Antibody variants against the ferritin-like protein YciE

The target is the ferritin-like metal-binding protein YciE from Eubacteriales: MQPISDSQMYGLFEELIITKRRQRMIEERLFQGMARPIHRKWMYERVQDQYKHERMIQEIANMYLNEEIKIDAIEHNTIPNYSIVQELGNRLEGVASNIQLMAHISQPIEDFKLYKMINSMMSDEYIYQTRLVKMLTEK

The starting antibody Fv, with each chain numbered sequentially: VH: QVQLQESGPGLVKPSQTLSLTCSFSGFSSDDQDLTIGWIRQPSGKGLEWLALIYWDGFANYNPSLKSRLTISKDTSKNQVSLKITSVTAADTAVYFCARLRFEPFGFDSWGQGTLVTVSS VL: DIQMTQSTSSLSASVGDRVTITCRASQSVDDGLNWYQQKPGKAVKLLIYWATNLESGVPSRFSGSGSGTDYTLTISSLQQEDFATYFCQQFLGTSYTFGQGTKLEIK

Folding the sequences together gives this model.
């Protein structure tokens, strides 16, 4: 099996941070659009997790690479005006992508603390996935 | 440390459009998720949320006022604008802009407010 | 929409008093509630977020409590600078509804 280089790991951390920042911006808007208080609370908790995850990813990168991941200004984008149902479906696809990327990042990591941090973030993704399915099936 | 300053016309005649501007500064290089809202307060009364605008220009409005409100953002000037059409005496208030923070949730930075009087 | 009611519009108290201000929601807000302080001529200040958590820089004499539909802001020993109007605000409904305010005045 080929080892993942430090340059490749830097790129994976960077991709994950950029992806999660974009997701968080969408999720902040979804929070406003959710009709039920419990769904708004779940979306709020997701937004909190995304802030926490970015801090955790930077900590992991610092411990693994001895580097801070430098993020250039994110391109100013107009987020499409999807329906709530379409956007919740897009968030499910995002969860799958996040889990796949975290699994790739975890491959060369042998440090138990870093492994636990990645696993904690994956757990948060699975909780969010379950909540997204419930939001989509609301009565 | 987001700092906010409202500016407005002071006096507006009934049926005209009220235009307000919020200038903001003191934000970090990561302020791509800066969300700005407008809240108003009629004299001796409570606070009423009017609108929010996200970093990308997406807007949410108080449903009871939505037909009369337009919020917009000029990122080149670090400004957010609010327009209220067809004003009446009921629109006389102090108008505040405020930053909405999502972690932890709250309007955590407010401007000083600007008084707008609707009068013939 | 969720309406917030502060049944007491004004309160008179003396420096050193323990003061309690109440806020009731028309339906459960599940701790999704903030408290704000307003003094004439000054920017509004966030005091308490998520019903119980003290905002950075706010004196420890302020505390929040409650659950479901009933919430309180408590000032354990009133200071001269605490005479102001206090607002609760929910953020789990479809808009950001504020209570009517409770004005705290010098007795």
């Amino acid at each position: 099996m080929q080892p993942i280089s430090d340059s490749q790991m830097y790129g994976l951390f960077e991709e994950l941070i950029i992806t999660k920042r974009r997701q968080r911006m969408i999720e902040e808007r979804l929070f406003q659009g959710m009709a039920r208080p419990i769904h708004r609370k779940w979306m709020y908790e997701r937004v909190q997790d995304q802030y926490k995850h970015e801090r955790m990813i930077q900590e992991i990168a610092n411990m693994y690479l001895n580097e801070e991941i430098k993020i250039d200004a994110i391109e100013h984008n107009t987020i499409p005006n999807y329906s709530i149902v379409q956007e919740l479906g897009n968030r499910l696809e995002g969860v799958a992508s996040n889990i796949q990327l975290m699994a790739h990042i975890s491959q060369p990591i042998e440090d138990f603390k870093l492994y636990k941090m990645i696993n904690s973030m994956m757990s948060d993704e699975y909780i969010y996935q379950t909540r997204l399915v419930k939001m989509l099936t609301e009565k | 440390q987001v700092q906010l300053q409202e500016s407005g016309p002071g006096l507006v005649k009934p049926s005209q459009t009220l235009s307000l501007t919020c200038s903001f500064s003191g934000f970090s290089s990561d302020d791509q998720d800066l969300t700005i809202g407008w809240i108003r307060q009629p004299s001796g009364k409570g606070l009423e949320w009017l609108a929010l605008i996200y970093w990308d220009g997406f807007a949410n409005y108080n449903p009871s006022l939505k037909s009369r409100l337009t919020i917009s953002k000029d990122t080149s000037k670090n400004q957010v604008s609010l327009k209220i059409t067809s004003v009446t005496a009921a629109d006389t208030a102090v108008y505040f802009c405020a930053r909405l923070r999502f972690e932890p949730f709250g309007f955590d930075s407010w401007g000083q407010g600007t008084l707008v009087t609707v009068s013939s | 929409d969720i309406q917030m009611t502060q049944s007491t519009s004004s309160l008179s108290a003396s420096v050193g008093d323990r003061v309690t201000i109440t806020c009731r929601a028309s339906q459960s807000v599940d701790d999704g509630l903030n408290w704000y302080q307003q003094k004439p001529g000054k920017a509004v200040k966030l005091l308490i977020y998520w019903a119980t958590n003290l905002e950075s820089g706010v004196p420890s004499r302020f505390s929040g409590s409650g659950s479901g539909t009933d919430y309180t802001l408590t000032i354990s020993s009133l200071q001269q600078e605490d005479f102001a109007t206090y607002f609760c605000q929910q953020f789990l409904g479809t808009s950001y509804t504020f209570g009517q305010g409770t004005k705290l005045e010098i007795k």

Every structure and binding outcome here is computed, and none has been measured.

The first trial swaps heavy Phe105 to Arg and light Gly93 to Arg, and predicted binding drops sharply from the starting design's. Heavy Phe105 ordinarily rests against target Phe31 and Tyr44, while the backbone of light Gly93 hydrogen bonds to target Arg40. The variant cannot be placed reliably on the target, so we have no new contacts to read. The start remains the running best.

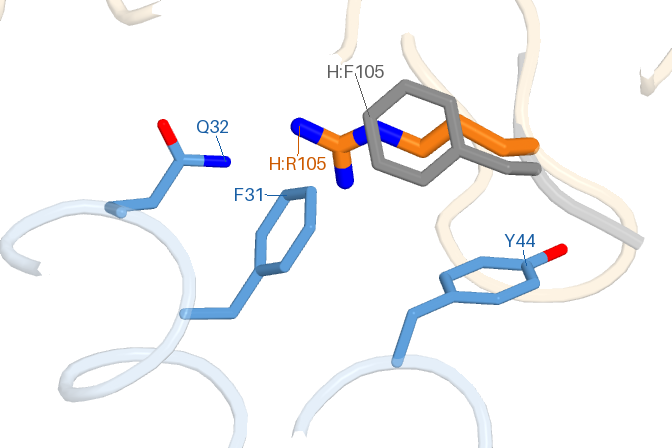
Heavy Phe105 to Arg near target Phe31 and Tyr44, with the old side chain gray, the new one orange and target residues blue. Here and below, any dashes link polar atoms that lie close in one sampled model; the description keeps to bonds found in a majority of the models.

Against the running best, heavy Phe58 to Leu with light Gly93 to Arg is predicted to be about equivalent, and neither is kept. Leucine still touches target Arg29, and the arginine exchanges the backbone bond to target Arg40 for contact with Pro37. Since light Arg93 is tolerated here, heavy Arg105 is the likelier cause of the first result.

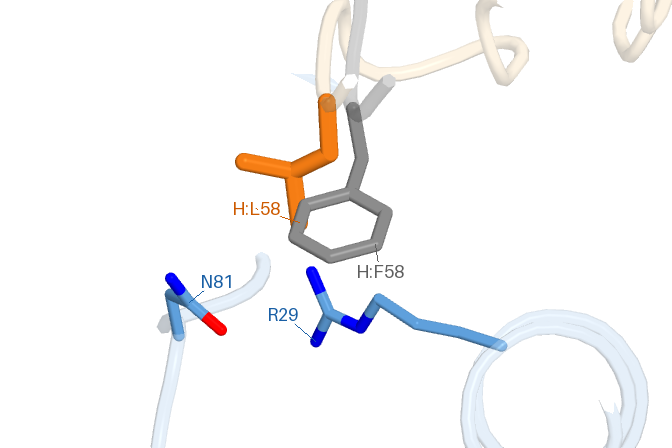
Heavy Phe58 to Leu near target Arg29 and Asn81.

With heavy Gln32 to Leu, modelled affinity stays about where it was. Glutamine touches target Ala73, whereas leucine reaches Met25, Ile74 and His76. Heavy Tyr54 loses its hydrogen bond to the backbone of target Glu28, which may offset the wider packing. Glutamine stays.

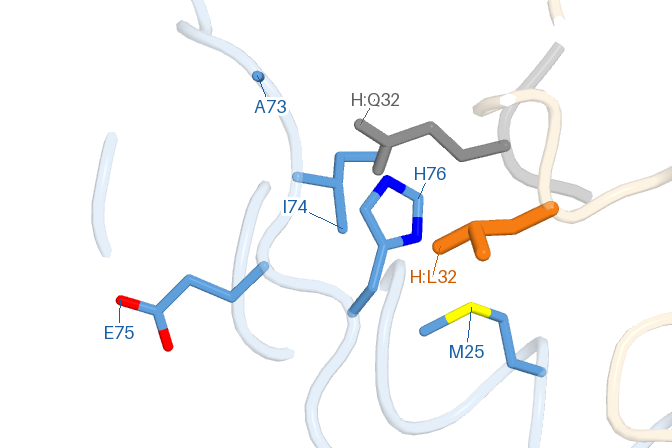
Heavy Gln32 to Leu among target Met25, Ala73, Ile74 and His76.

For heavy Asp56 to Tyr with heavy Phe58 to Tyr, we'd expect binding on par with the running best's. Heavy 56 gives up a salt bridge to target Arg29 for packing on Met25, Arg29 and His76, plus hydrogen bonds to Glu28 and the Met25 backbone. Heavy Tyr58 adds target Gln32, but heavy Tyr54 loses contacts. It looks like an even trade, and the pair is set aside.

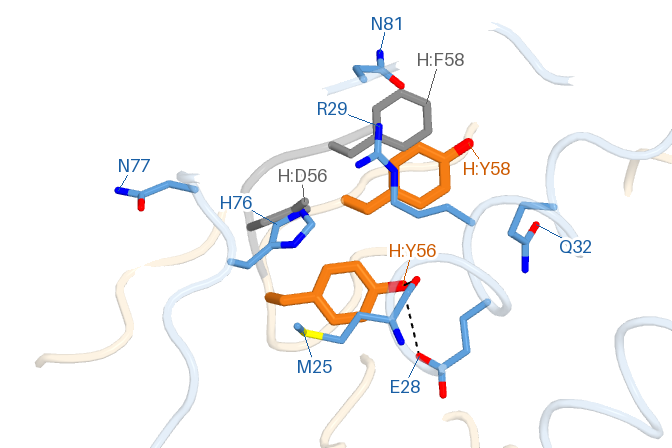
Heavy Asp56 to Tyr and Phe58 to Tyr near target Met25, Glu28, Arg29 and Gln32.

Next comes heavy Asp33 to Tyr, and binding rises in the model. Aspartate forms a salt bridge with target Arg24 but sits near the like charge of Glu28. Tyrosine instead lies against target Met25 and hydrogen bonds to the Ile74 backbone. The gain belongs to this swap, though the contacts don't say which difference matters. It is carried forward.

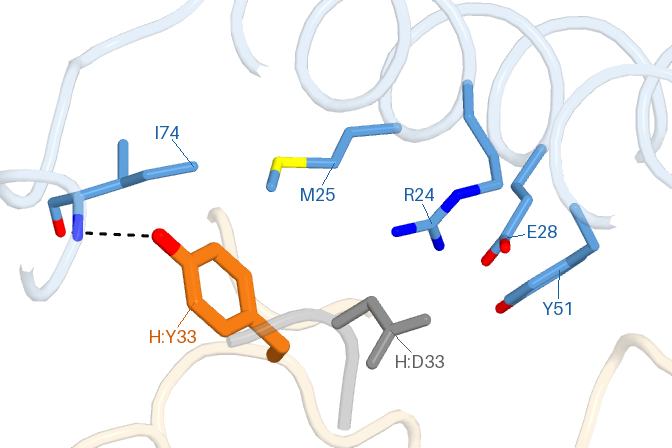
Heavy Asp33 to Tyr among target Arg24, Met25, Glu28 and Ile74.

Compared with the running best, heavy Asn60 to Phe with light Phe91 to Val is predicted to bind far more strongly. Asparagine's hydrogen bond to target Gln32 gives way to a ring spread over Arg29, Gln32 and Gly33. Light 91 loses its backbone bond to target Arg40 and only grazes that residue and Phe31. Elsewhere, heavy Glu103 gains a salt bridge to target Arg55, and the heavy Phe102 backbone bonds to target Gln48. A flat ring plausibly suits the surface a helical glycine leaves open, but neither swap is tested alone. Both join the running best.

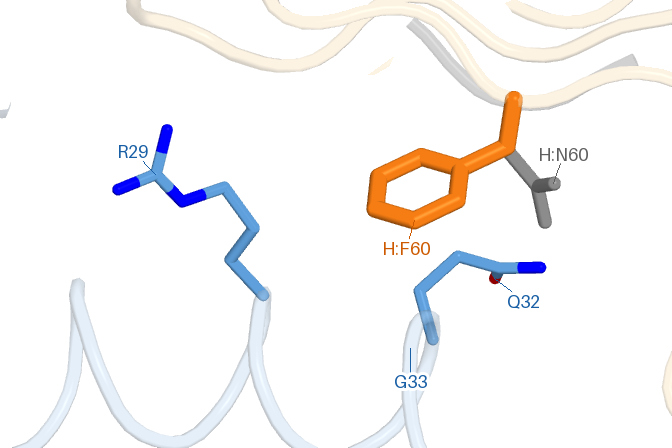
Heavy Asn60 to Phe beside target Arg29, Gln32 and Gly33.

With heavy Phe60 to His and light Leu92 to Glu, predicted affinity falls steeply, and both are discarded. The leucine normally nestles against target Pro37, Arg40 and Lys41. Glutamate might seem a natural partner for those basic residues, but their long carbon stems also offer nonpolar surface. No trustworthy complex emerges, so lost hydrophobic packing at either site is only a guess.

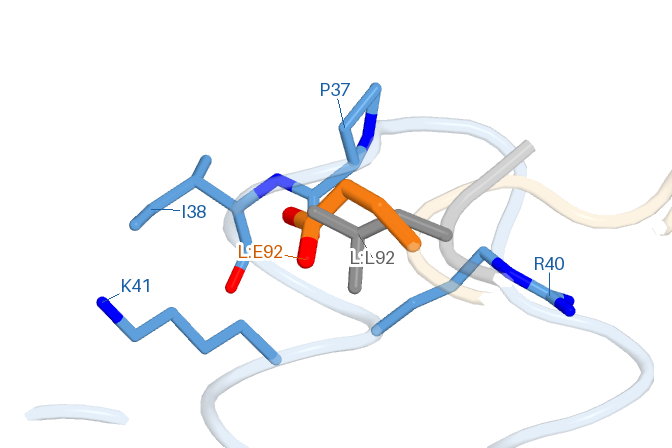
Light Leu92 to Glu, overlaid on the earlier design's pose, near target Pro37, Arg40 and Lys41.

For heavy Tyr33 to Asn with heavy Phe102 to Ser, we'd expect much weaker binding than the running best's. Asparagine leaves target Met25 and merely brushes Tyr51. Serine hydrogen bonds to target Glu28 and touches Tyr51, but gives up the ring's packing against Glu28, Phe31 and Val47. Removing two aromatics probably leaves the interface underfilled, and both are restored.

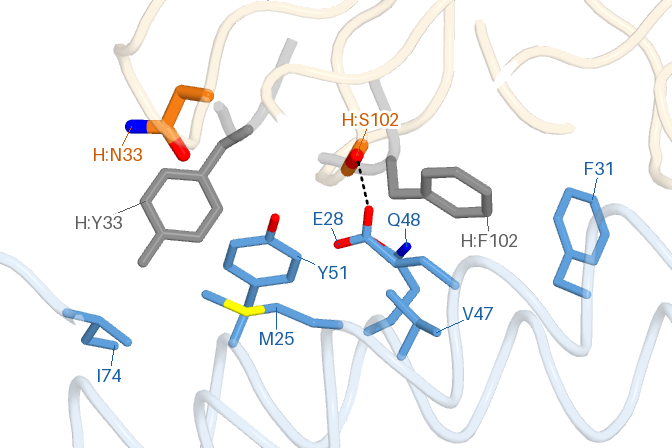
Heavy Phe102 to Ser and Tyr33 to Asn near target Met25, Glu28, Phe31, Val47 and Tyr51.

Swap heavy Leu52 to Phe and light Leu92 to Phe, and modelled binding drops a long way. The heavy leucine sits against target Gln32, the light one against target Pro37, Arg40 and Lys41. Either site may be too tight for a ring, though the variant's placement is too uncertain to show it. The leucines stay.

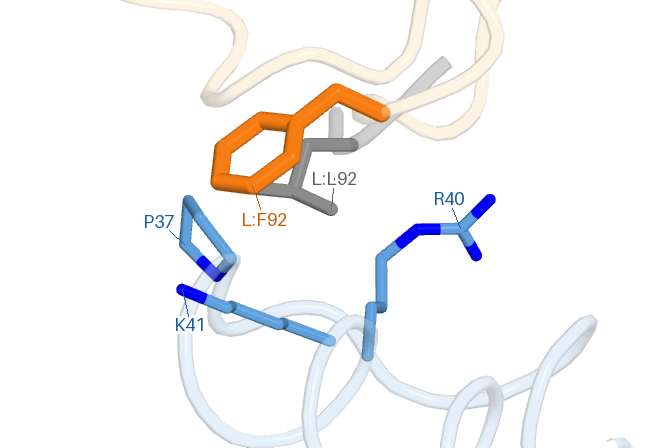
Light Leu92 to Phe beside target Pro37, Arg40 and Lys41.

Set against the running best, heavy Phe102 to His with light Gly93 to Asp is far weaker in the prediction and is dropped. Histidine keeps target Glu28 and the backbone bond to Gln48 but loses Phe31 and Val47. Aspartate scarcely reaches target Arg40, and the backbone bond there disappears. Either the smaller, more polar ring or the aspartate could be responsible.

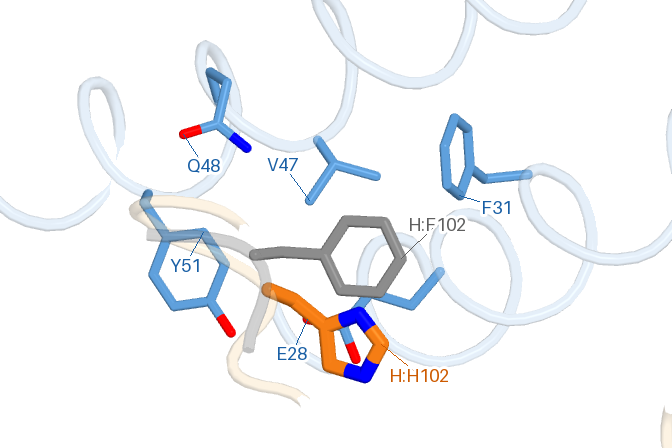
Heavy Phe102 to His among target Glu28, Phe31, Val47 and Gln48.

With heavy Phe102 to Tyr, computed affinity is essentially unchanged. Tyrosine also lets go of target Phe31 and Val47, but it keeps Glu28 and both touches and hydrogen bonds to Gln32. Those two hydrophobic contacts therefore seem replaceable when a large ring finds other partners. The running best keeps phenylalanine.

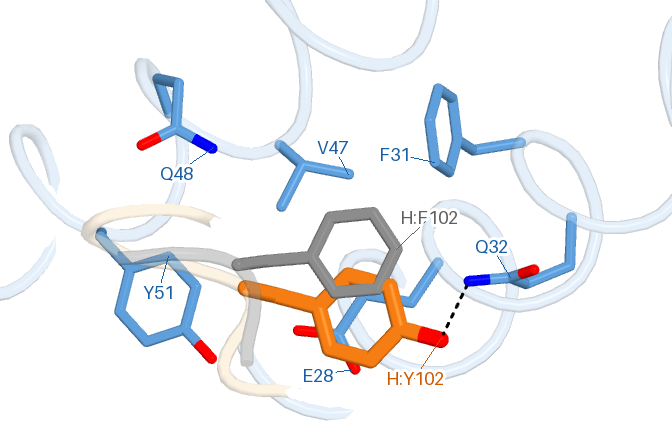
Heavy Phe102 to Tyr among target Glu28, Phe31, Gln32 and Val47.

For heavy Tyr33 to Phe with heavy Phe58 to Tyr, we'd expect binding much like the running best's. The ring at heavy 33 still meets target Met25, suggesting its hydroxyl is dispensable. Heavy 58 holds on to target Arg29 while losing Asn81. Neither swap is adopted.

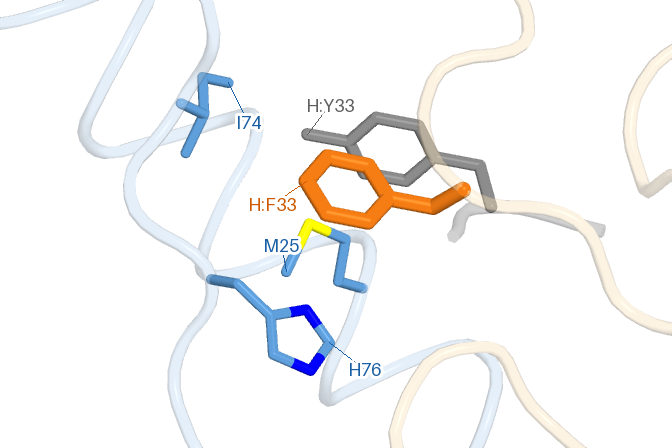
Heavy Tyr33 to Phe near target Met25, Ile74 and His76.

The next trial takes heavy Phe105 to Met and light Trp50 to Leu, and predicted binding plunges. Both original rings lean on target Tyr44, and heavy Phe105 also meets target Phe31. The variant has no dependable pose, but as both replacements are hydrophobic, ring shape probably matters at one site or both. The rings are retained.

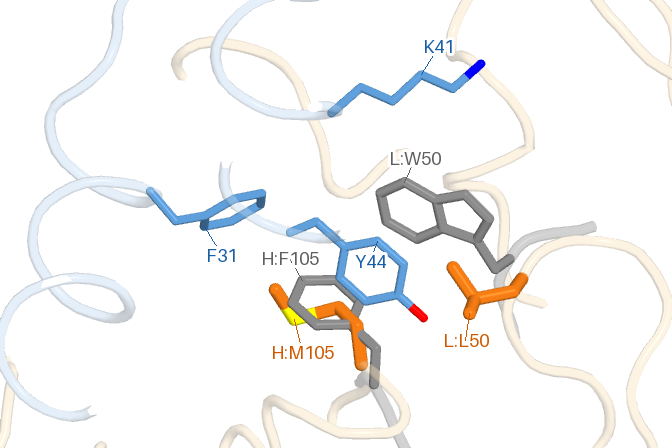
Heavy Phe105 to Met and light Trp50 to Leu, overlaid on the earlier design's pose, near target Phe31 and Tyr44.

Relative to the running best, light Tyr96 to Arg comes out about equal in the model. Tyrosine touches and hydrogen bonds to target Gln32. Arginine bonds to both that residue's side chain and its backbone, but brings positive charge close to target Arg40. The effects may cancel, and tyrosine remains.

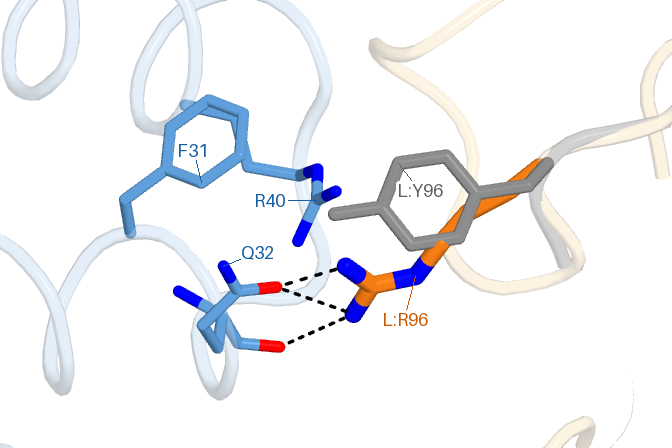
Light Tyr96 to Arg near target Phe31, Gln32 and Arg40.

With heavy Trp55 to Val and heavy Phe58 to Thr, predicted affinity rises. Valine touches target His76 where tryptophan covered Met25 and Ile79, and threonine keeps Arg29 but not Asn81. Heavy Tyr54 shifts its hydrogen bond from the target Glu28 backbone to Gln32. Smaller side chains may let this binder loop settle better, although the contacts offer no clear explanation. Both swaps are carried forward.

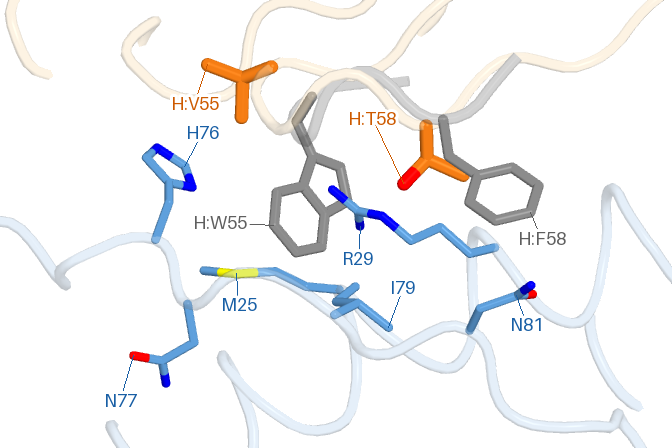
Heavy Trp55 to Val and Phe58 to Thr near target Met25, Arg29, His76 and Ile79.

For heavy Tyr33 to Glu with heavy Asp56 to Asn, we'd expect binding level with the running best's. Glutamate abandons target Met25, Ile74 and His76 and approaches the like charge of Glu28, while asparagine reduces the salt bridge with target Arg29 to simple contact. The contacts don't explain why this costs so little, and it cautions against crediting the earlier gain at heavy 33 to charge relief alone. Neither is kept.

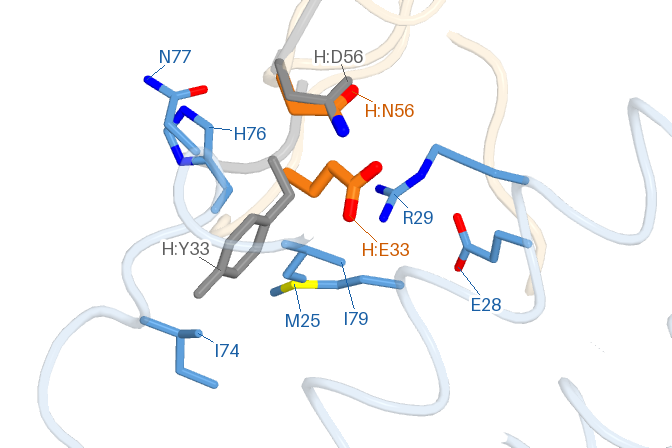
Heavy Tyr33 to Glu and Asp56 to Asn near target Met25, Glu28, Arg29 and Ile74.

Swap heavy Phe102 to Lys and light Thr94 to Ala, and binding drops in the model. Lysine lies along target Glu28 and Tyr51 without forming a salt bridge, and leaves Phe31 and Val47. Alanine barely reaches target Arg40, which also loses packing from light Leu92 and the backbone bond from light Gly93. Either site could account for the decline, and the running best stands.

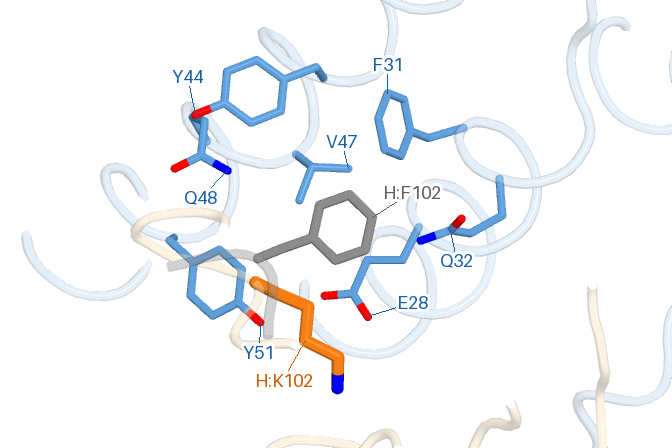
Heavy Phe102 to Lys among target Glu28, Phe31, Val47 and Tyr51.

The overall best design combines heavy Asp33 to Tyr, Trp55 to Val, Phe58 to Thr and Asn60 to Phe with light Phe91 to Val, and is predicted to bind far better than the start, with a confidently modelled interface.

Its sequence is: VH: QVQLQESGPGLVKPSQTLSLTCSFSGFSSDDQYLTIGWIRQPSGKGLEWLALIYVDGTAFYNPSLKSRLTISKDTSKNQVSLKITSVTAADTAVYFCARLRFEPFGFDSWGQGTLVTVSS VL: DIQMTQSTSSLSASVGDRVTITCRASQSVDDGLNWYQQKPGKAVKLLIYWATNLESGVPSRFSGSGSGTDYTLTISSLQQEDFATYFCQQVLGTSYTFGQGTKLEIK

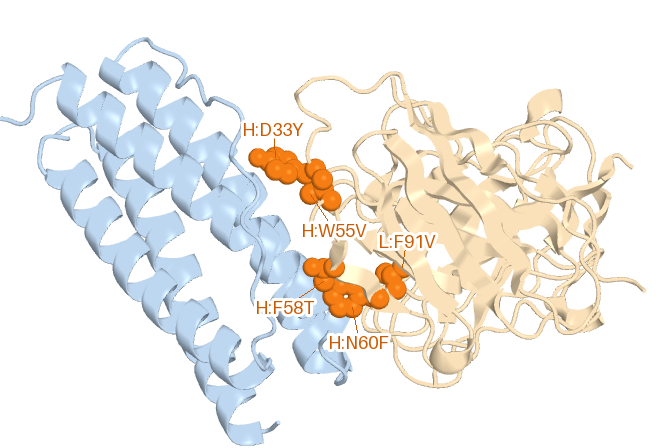
The whole final complex, with the target pale blue, the binder pale orange and side chains that differ from the start as orange spheres.

Against this target, the predictions favor aromatic rings on the helical surface around Phe31, Tyr44 and Val47: Phe or Tyr at heavy 102, Phe at heavy 105 and Trp at light 50. They also favor heavy Phe60 over target Arg29, Gln32 and Gly33, paired with light Val91, and a leucine at light 92 against target Pro37, Arg40 and Lys41. An aromatic at heavy 33 near target Met25 does well without being essential, and the compact pair of heavy Val55 and Thr58 outranks the original rings.

Polar contacts surround this packing, with heavy Tyr54 and light Tyr96 bonding to target Gln32 and heavy Glu103 pairing with target Arg55. Heavy 32, 56 and 58 and light 96 tolerate quite different side chains. What the predictions disfavor is replacing the central rings with small, charged or aliphatic residues, or putting charge or extra bulk at light 92, even where an opposite charge on the target looks inviting. Each of those warnings rests on paired swaps, so it is firmer for the combination than for any one position.